Target, a DUF3953 domain-containing protein from Alkalihalobacillus: MGLLKKVNTALSIGAVMMGFYHFFVEDLSINAWIPYLFIMYLLFGIEISKREDKDSKLGYVYFAASVLFLAIMIT

Starting design, an 88-residue minibinder: PPHPGAGPAAAAAEAMRLMQNSPVLQALLPVLENVPADEPDPEADEVRREIERVIGTGEMTDEITKRILFRAGPLLVEKLERDAARAA

Predicted structure:
Amino acid sequence: MGLLKKVNTALSIGAVMMGFYHFFVEDLSINAWIPYLFIMYLLFGIEISKREDKDSKLGYVYFAASVLFLAIMIT
Amino acid sequence: PPHPGAGPAAAAAEAMRLMQNSPVLQALLPVLENVPADEPDPEADEVRREIERVIGTGEMTDEITKRILFRAGPLLVEKLERDAARAA
């Protein structure tokens, strides 16, 4: 319903498509994956955190992973 | 693990291949977390746990990664169909 859910669904579709592209067309380099993973984990973490969610640890896990991906991007 | 007699080049190539599959599996984790968001999907939970196990062992071979991808794709499609029906 919300915009964030639509974006996260689109990211899920894109991830599956990139996986198929990787195996059936041409290997995707880490340079293509890391920025995508950063965006994906950041936005998924935000979606989880926006709810009065009983499992806030899950939001932390995704945020921690997004920070790691960001660190890899800038080095 | 690389063969003891294979030499450094073969070991490096194998390690690189396994690491190239890691992003595929890492991207599929949030996908499979999102599939059962509105209603339970035990198969999606099973595939997500398999991804976590495979990443933990580091044996992210092409065959294992493809098998997981082929399981995840249809599960996402089924979720999309449910979401479309709910929106209509």
């Amino acid at each position: 319903m919300g915009l964030l859910k639509k974006v996260n669904t689109a990211l899920s579709i894109g991830a599956v498509m990139m996986g198929f592209y990787h195996f059936f067309v041409e290997d995707l380099s880490i340079n293509a994956w890391i920025p995508y993973l950063f965006i994906m984990y950041l936005l998924f973490g935000i979606e989880i955190s926006k709810r009065e969610d009983k499992d806030s640890k899950l939001g932390y896990v995704y945020f921690a992973a997004s920070v790691l991906f960001l660190a890899i991007m800038i080095t | 693990p690389p063969h003891p007699g294979a030499g450094p080049a073969a070991a490096a190539a194998e390690a690189m291949r396994l690491m190239q599959n890691s992003p595929v599996l890492q991207a599929l984790l949030p996908v499979l977390e999102n599939v059962p968001a509105d209603e339970p999907d035990p198969e999606a939970d099973e595939v997500r746990r398999e991804i976590e196990r495979v990443i933990g062992t580091g044996e992210m071979t092409d065959e294992i990664t493809k098998r997981i991808l082929f399981r995840a794709g249809p599960l996402l499609v089924e979720k999309l169909e449910r979401d479309a029906a709910r929106a209509a």

The site was mostly helical and hydrophobic. The binder's first helix lay along target W33, L37, M40, Y41 and F44, while its third helix covered target S12, I13, V16, G19, F20, F23 and F24. At the edges, binder R17 and D38 formed salt bridges with target D27 and K5, respectively. All structures, and every verdict on binding, were computed rather than measured.

Each mutant was built on and compared with the best design so far, called the reference. Swaps always name binder residues, and the target's residues are labelled as such.

The predicted effect of N34E+L69Q was to weaken binding severely. In the starting design, L69 lay against target V16, G19, F20 and F23, and N34 against target F44. The mutant could not be placed reliably, so its contacts were unknown. A polar glutamine probably suited that greasy patch poorly, though the new charge at 34 may also have mattered.

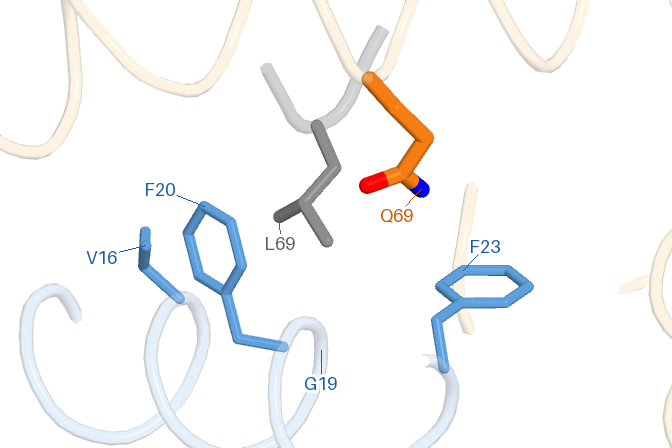
L69Q overlaid on the reference pose, with the old side chain in gray, the new one in orange and target V16, G19, F20 and F23 in blue. These views use one predicted model apiece and draw its polar contacts as dashes; the text follows the consensus of the predictions, so the two can differ.

Computed affinity following D62H+F70L turned out far lower. D62 had rested on target F23, and F70 had spanned target F20 and F24. Again there was no trustworthy bound arrangement to inspect. Both swaps altered the cover over this cluster of phenylalanines, and neither could be blamed alone. The starting design remained the reference.

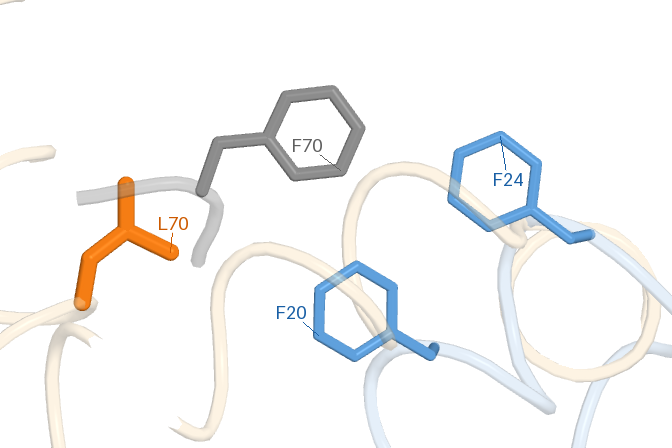
F70L overlaid on the reference pose, beside target F20 and F24.

The Q20K+P23L mutation boosted predicted affinity for the target. P23 had contacted only target W33, whereas leucine also reached target I30, I34 and L37. K20 settled against target H22, which glutamine had only grazed. Elsewhere V31 picked up target V16, and the bridge from D38 to target K5 was lost. Fuller coverage of a hydrophobic patch was a plausible reason for the gain, although the swaps were not tested apart. Both were carried forward in the new reference.

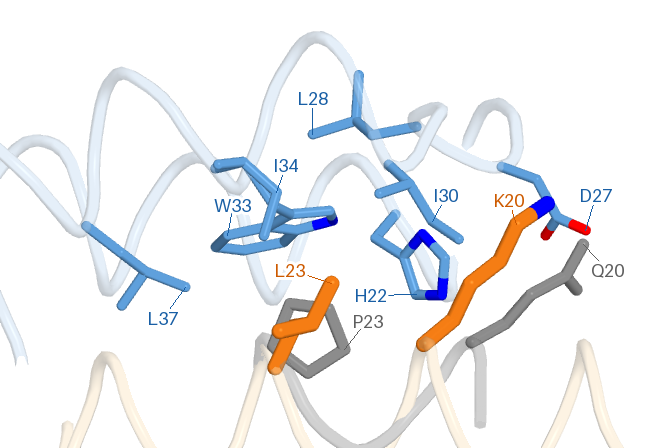
P23L and Q20K with target H22, D27, I30, W33, I34 and L37.

Checked in silico, P30M+E33M looked like a downgrade. M30 kept the proline's partners, target M40, Y41, F44 and Y62, but M33 gave up the glutamate's contact with target I48 and merely brushed target Y62. Q26 lost its backbone hydrogen bond to target Y41, and K79 came close to the like-charged target K5. The flexible methionines apparently brought too little new packing to offset these changes.

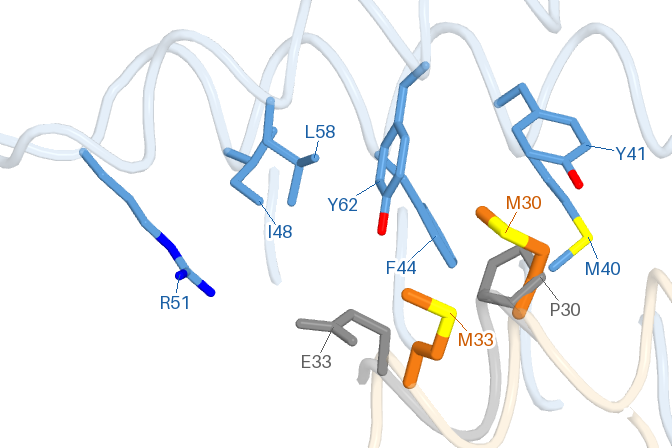
P30M and E33M with target M40, Y41, F44, I48 and Y62.

What N21W+D62P did to modelled binding was weaken it sharply. N21 had skimmed target H22 and F23, and the much larger tryptophan only skimmed the histidine. P62 kept little of the aspartate's contact with target F23. Proline lacks a backbone hydrogen-bond donor and may have disturbed the third helix, but the small contact changes did not explain so large a drop.

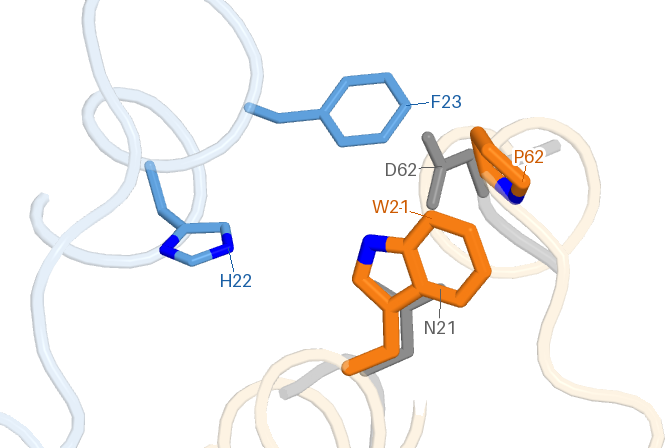
N21W and D62P beside target H22 and F23.

Predicted affinity after A72I+G73A came out far higher. G73 had only grazed target V16, while the alanine's methyl group sat against target F20. I72 lightly touched target V16, where A72 had made no lasting contact. Farther off, E33 gained target F44, N34 gained target S12 and K79 gained target T9. Alanine favors a helix more than glycine does, so a steadier third helix may have seated the whole binder better, with I72 possibly contributing. This mutant became the reference.

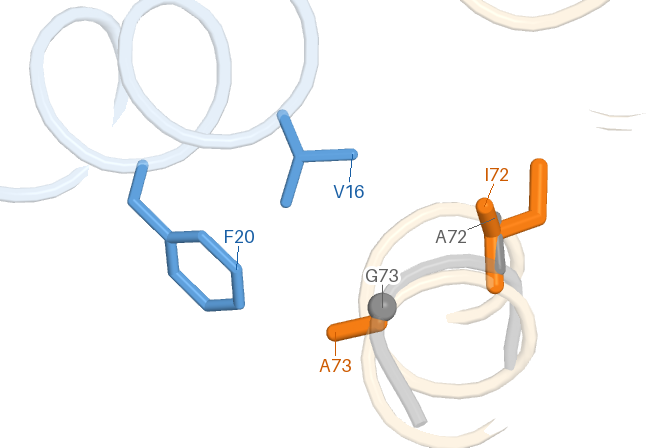
G73A and A72I beside target V16 and F20.

The S22L+F70V mutation left computed affinity about where it was. Position 22 had no lasting target contact as either serine or leucine. V70 held target F20 but let go of target F24, while V24 gained target F23 and Q26 gained a hydrogen bond to target Y41. The ring at 70 thus seemed dispensable here, perhaps because those gains compensated. Neither swap was kept.

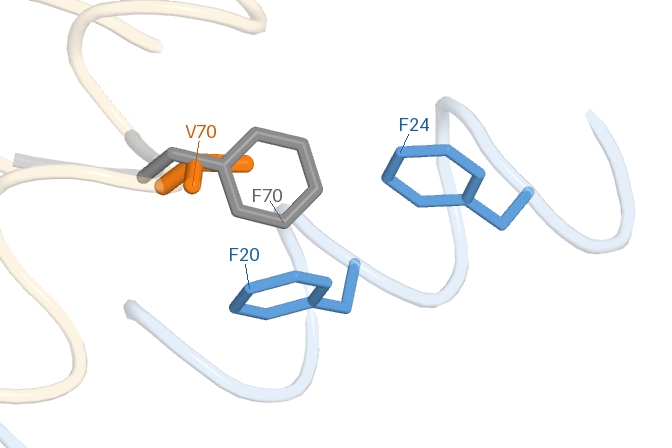
F70V beside target F20 and F24.

In silico, L23E+V31I looked like a major downgrade. L23 had nestled among target I30, W33, I34 and L37, and V31 had lain on target S12 and V16. No dependable pose emerged for the mutant. Burying a carboxylate among nonpolar side chains is costly, which made L23E the natural suspect, though extra bulk at 31 could have added to the loss.

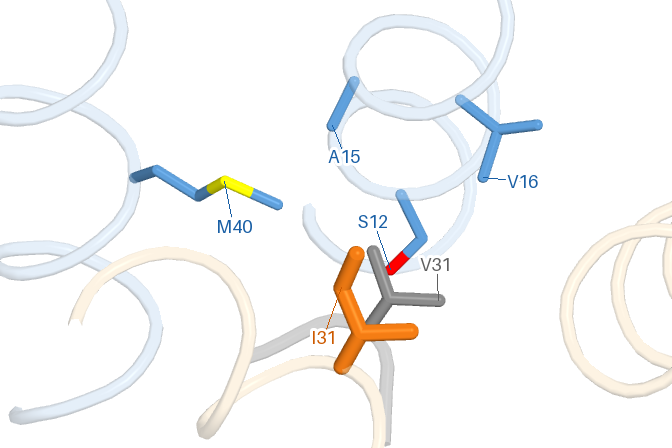
V31I overlaid on the reference pose, with target S12, A15, V16 and M40.

What Q26L+P74E did to predicted binding was leave it roughly as it was. L26 preserved the backbone hydrogen bond to target Y41, which evidently did not need the glutamine side chain. Position 74 had no steady partner before or after. R17 lost its links to target H22 and D27, V31 lost target V16, and N34 gained packing on target T9, with little net effect. The reference stayed.

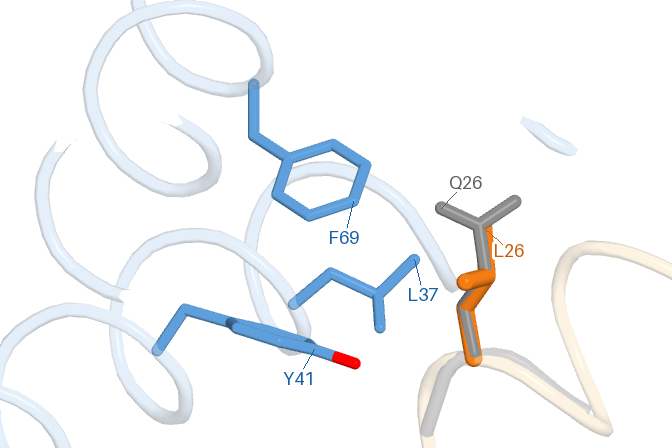
Q26L with target L37, Y41 and F69.

Modelled affinity following S22L+L76F turned out lower. L76 had fitted against target S12, I13 and V16, and phenylalanine lost the valine. E33, N34 and K79 also lost their packing on target F44, S12 and T9, respectively, although Q26 gained contacts. Since L22 again made no steady contact and had appeared in a neutral mutant, the bulky ring at 76 was the likelier cause.

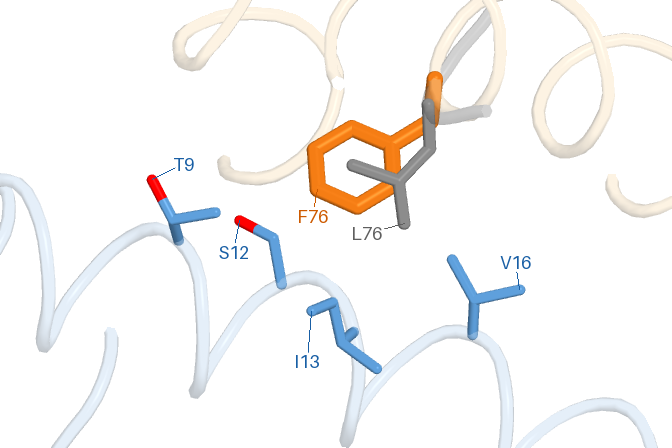
L76F with target T9, S12, I13 and V16.

The P30N+L76D mutation badly compromised predicted affinity. N30 left the proline's pocket of target M40, Y41, F44 and Y62 and hydrogen-bonded to target S12 instead. D76 kept none of the leucine's contacts with target S12, I13 and V16. The binder shifted, and both R17 and K20 lost their salt bridges to target D27. Making a nonpolar anchor polar on each helix probably removed what had held the pose in register.

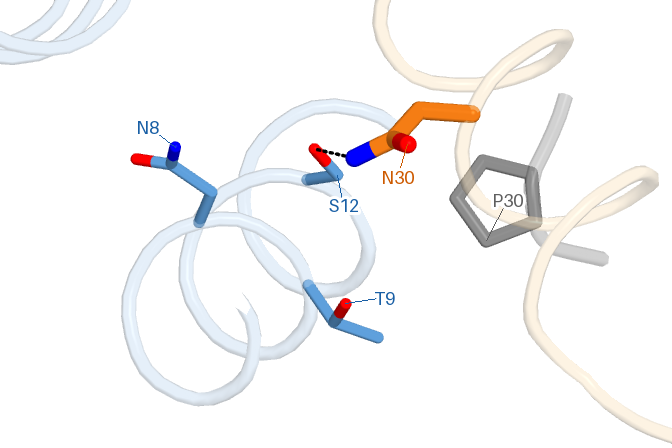
P30N with target N8, T9 and S12, the reference binder overlaid on the mutant's pose.

Checked computationally, A27S+D83E looked like a steep downgrade. S27 still lay on target W33 and E83 on target M1, just as their predecessors had. The losses were elsewhere, as E33 left target F44 and N34 lost both its hydrogen bond and its packing with target S12. A hydroxyl may have been unwelcome against the tryptophan, but the local contacts did not account for the result.

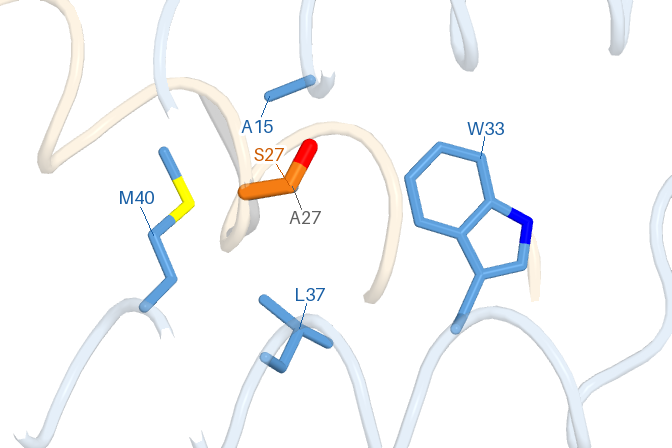
A27S with target A15, W33, L37 and M40.

The expected effect of N21D+E33L on binding was next to none. E33 had lain on target F44 and formed a salt bridge with target R51, and leucine exchanged these for target I48, L58 and Y62. Position 21 stayed at the fringe, near target F23, and R17 lost its links to target H22 and D27. New hydrophobic packing may have balanced the lost polar contacts. The swaps were not carried forward.

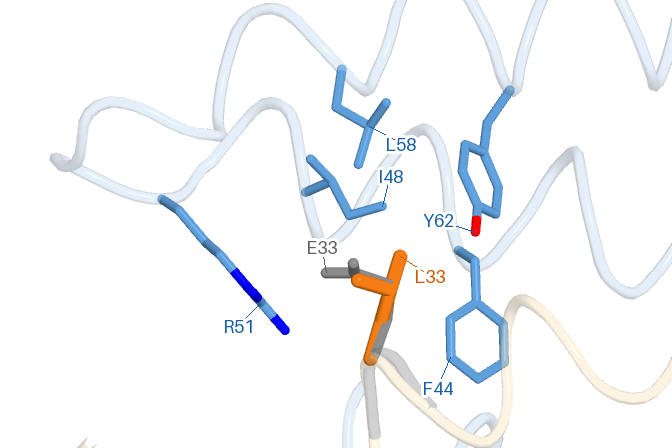
E33L with target F44, I48, R51, L58 and Y62.

Computed affinity after Q26W+P30Y proved far lower. W26 kept the backbone hydrogen bond and added packing on target Y41 and F69. Y30 retained target M40, Y41 and F44, lost target Y62, and extended to target N8, L11 and S12. Meanwhile N34 lost its hydrogen bond to target T9 and its packing on target S12. The large rings touched more of the target but may have crowded a neighbor out of place.

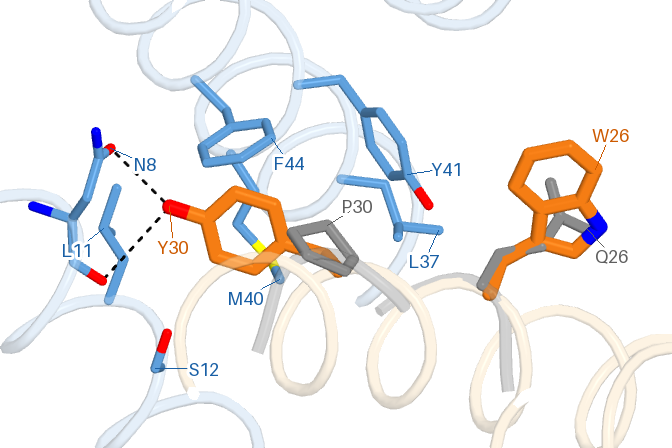
P30Y and Q26W with target N8, L11, S12, M40, Y41 and F44.

The A73V+K79R mutation cut predicted affinity sharply. V73 met target F20 as alanine had, while R79 failed to keep the lysine's contact with target T9. R17 and N34 lost hydrogen bonds to target H22 and T9, respectively, and E33 came off target F44. A branched valine may have been too large for such a close approach, though the arginine's share was unknown.

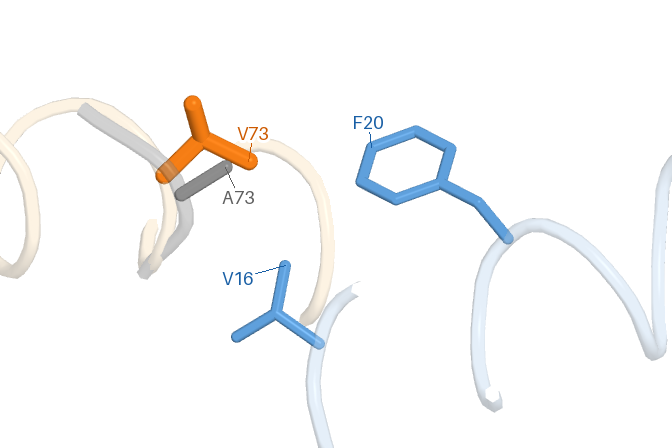
A73V beside target V16 and F20.

Modelled on the target, V31I+K66V looked like a step down. I31 kept target S12 but lost target V16, whereas V66 held target F23 and added target F24. Hydrogen bonds from R17 to target H22 and from N34 to target S12 disappeared, as did the contact of E33 with target F44. Both mutants containing V31I had now fared worse, suggesting limited room at 31, although neither isolated it.

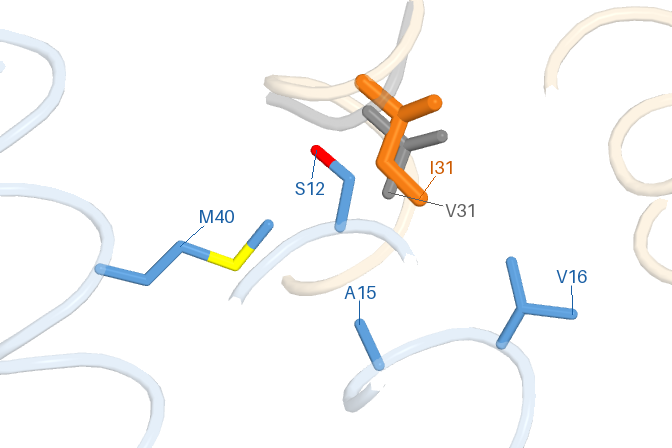
V31I with target S12, A15, V16 and M40.

What N34F+L69Y did to computed binding was weaken it greatly. N34 had hydrogen-bonded to target T9 and S12. Phenylalanine lay against target T9 and F44 but could not replace those bonds. Y69 kept target V16 and G19 while trading target F20 for F23, and V31 lost target V16. Leaving the two hydroxyls without their partner and forcing a ring into the leucine's place were both plausible costs.

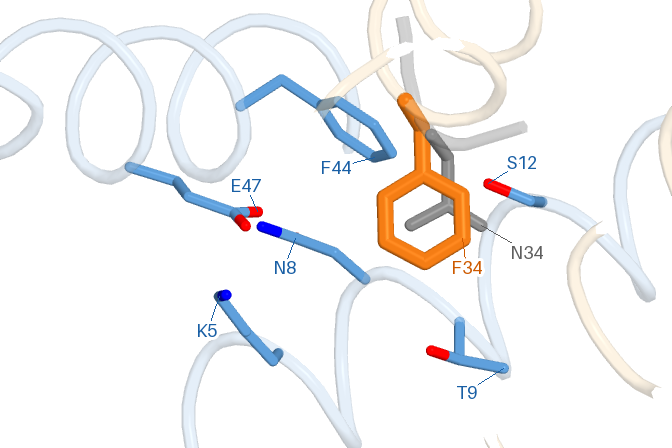
N34F with target N8, T9, S12 and F44.

Predicted affinity following V31T+E33Y turned out far lower. T31 made a hydrogen bond to target S12 but gave up the valine's contact with target V16, and N34 lost its bonds to target T9 and S12. Y33 lay on target L58 and Y62 instead of the glutamate's partners, target F44 and R51. Leucine had made a similar move in a neutral mutant, so either the tyrosine's bulk or the threonine's competition for target S12 seemed a likelier reason than the lost bridge.

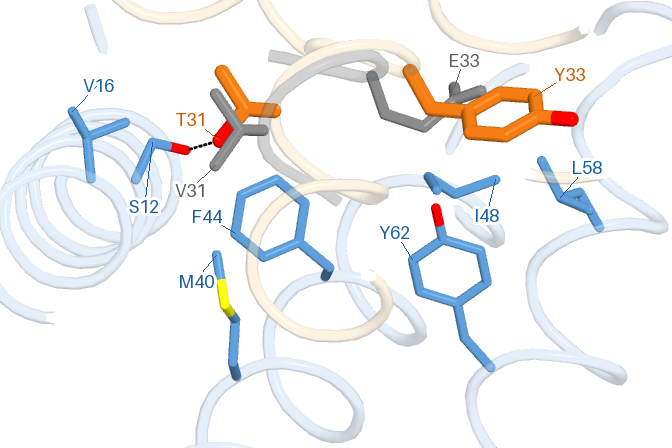
E33Y and V31T with target S12, V16, F44, L58 and Y62.

The F70L+A73G mutation compromised modelled affinity for the target. L70 held target F20 but not F24, and G73 fell back from target F20 to a faint touch on target V16. E33 left target F44, and N34 loosened from target T9 and S12. Because valine at 70 had shed target F24 in a neutral mutant, the missing methyl at 73 was the more probable cause, although F70L had also been part of an earlier loss.

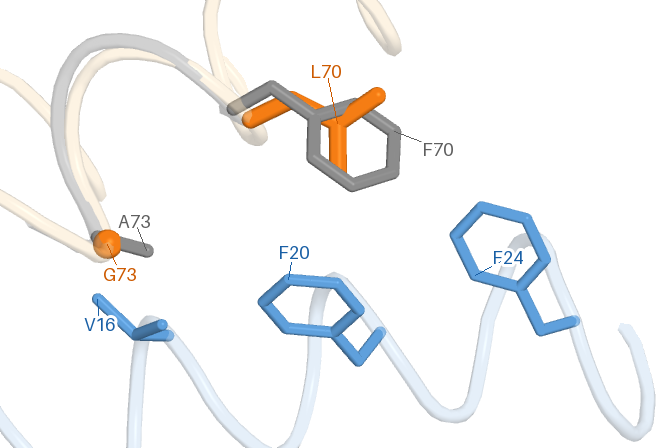
F70L and A73G with target V16, F20 and F24.

The best design overall carried Q20K+P23L+A72I+G73A. It was predicted to be far better than the starting design, and its interface was modelled with confidence.

Final design: PPHPGAGPAAAAAEAMRLMKNSLVLQALLPVLENVPADEPDPEADEVRREIERVIGTGEMTDEITKRILFRIAPLLVEKLERDAARAA

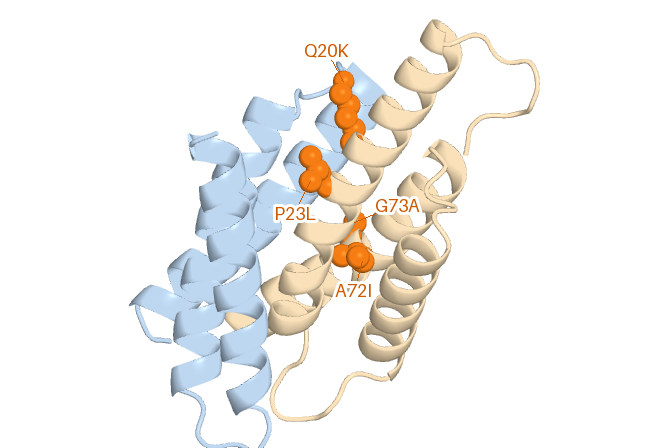
The final complex, with the target in pale blue, the binder in pale orange and the side chains from Q20K+P23L+A72I+G73A as orange spheres.

The predictions favored closely fitted, mostly modest-sized nonpolar side chains on two helices. On the first, that meant leucine at 23 for target I30, W33, I34 and L37, alanine at 27 against target W33, proline at 30 in the pocket of target M40, Y41, F44 and Y62, and valine at 31 over target S12 and V16. On the third, it meant leucines at 69 and 76 around target V16, a hydrophobic residue at 70 and a small alanine at 73 against target F20, and isoleucine alongside at 72. Swaps always came in pairs, so these individual preferences remained inferences.

Among polar contacts, the predictions favored asparagine at 34, whose hold on target T9 and S12 weakened in many poorer mutants. R17 and K20 paired with target D27, and E33 with target R51, but the R17 and E33 bridges could be lost with little net change. Positions 22 and 74 made no steady contact and appeared tolerant. The changes to avoid, on this computed evidence, were polar or charged replacements at 23, 27, 30, 31, 69 and 76, extra bulk at 30, 31, 34, 69, 73 and 76, proline at 62, and a return to glycine at 73.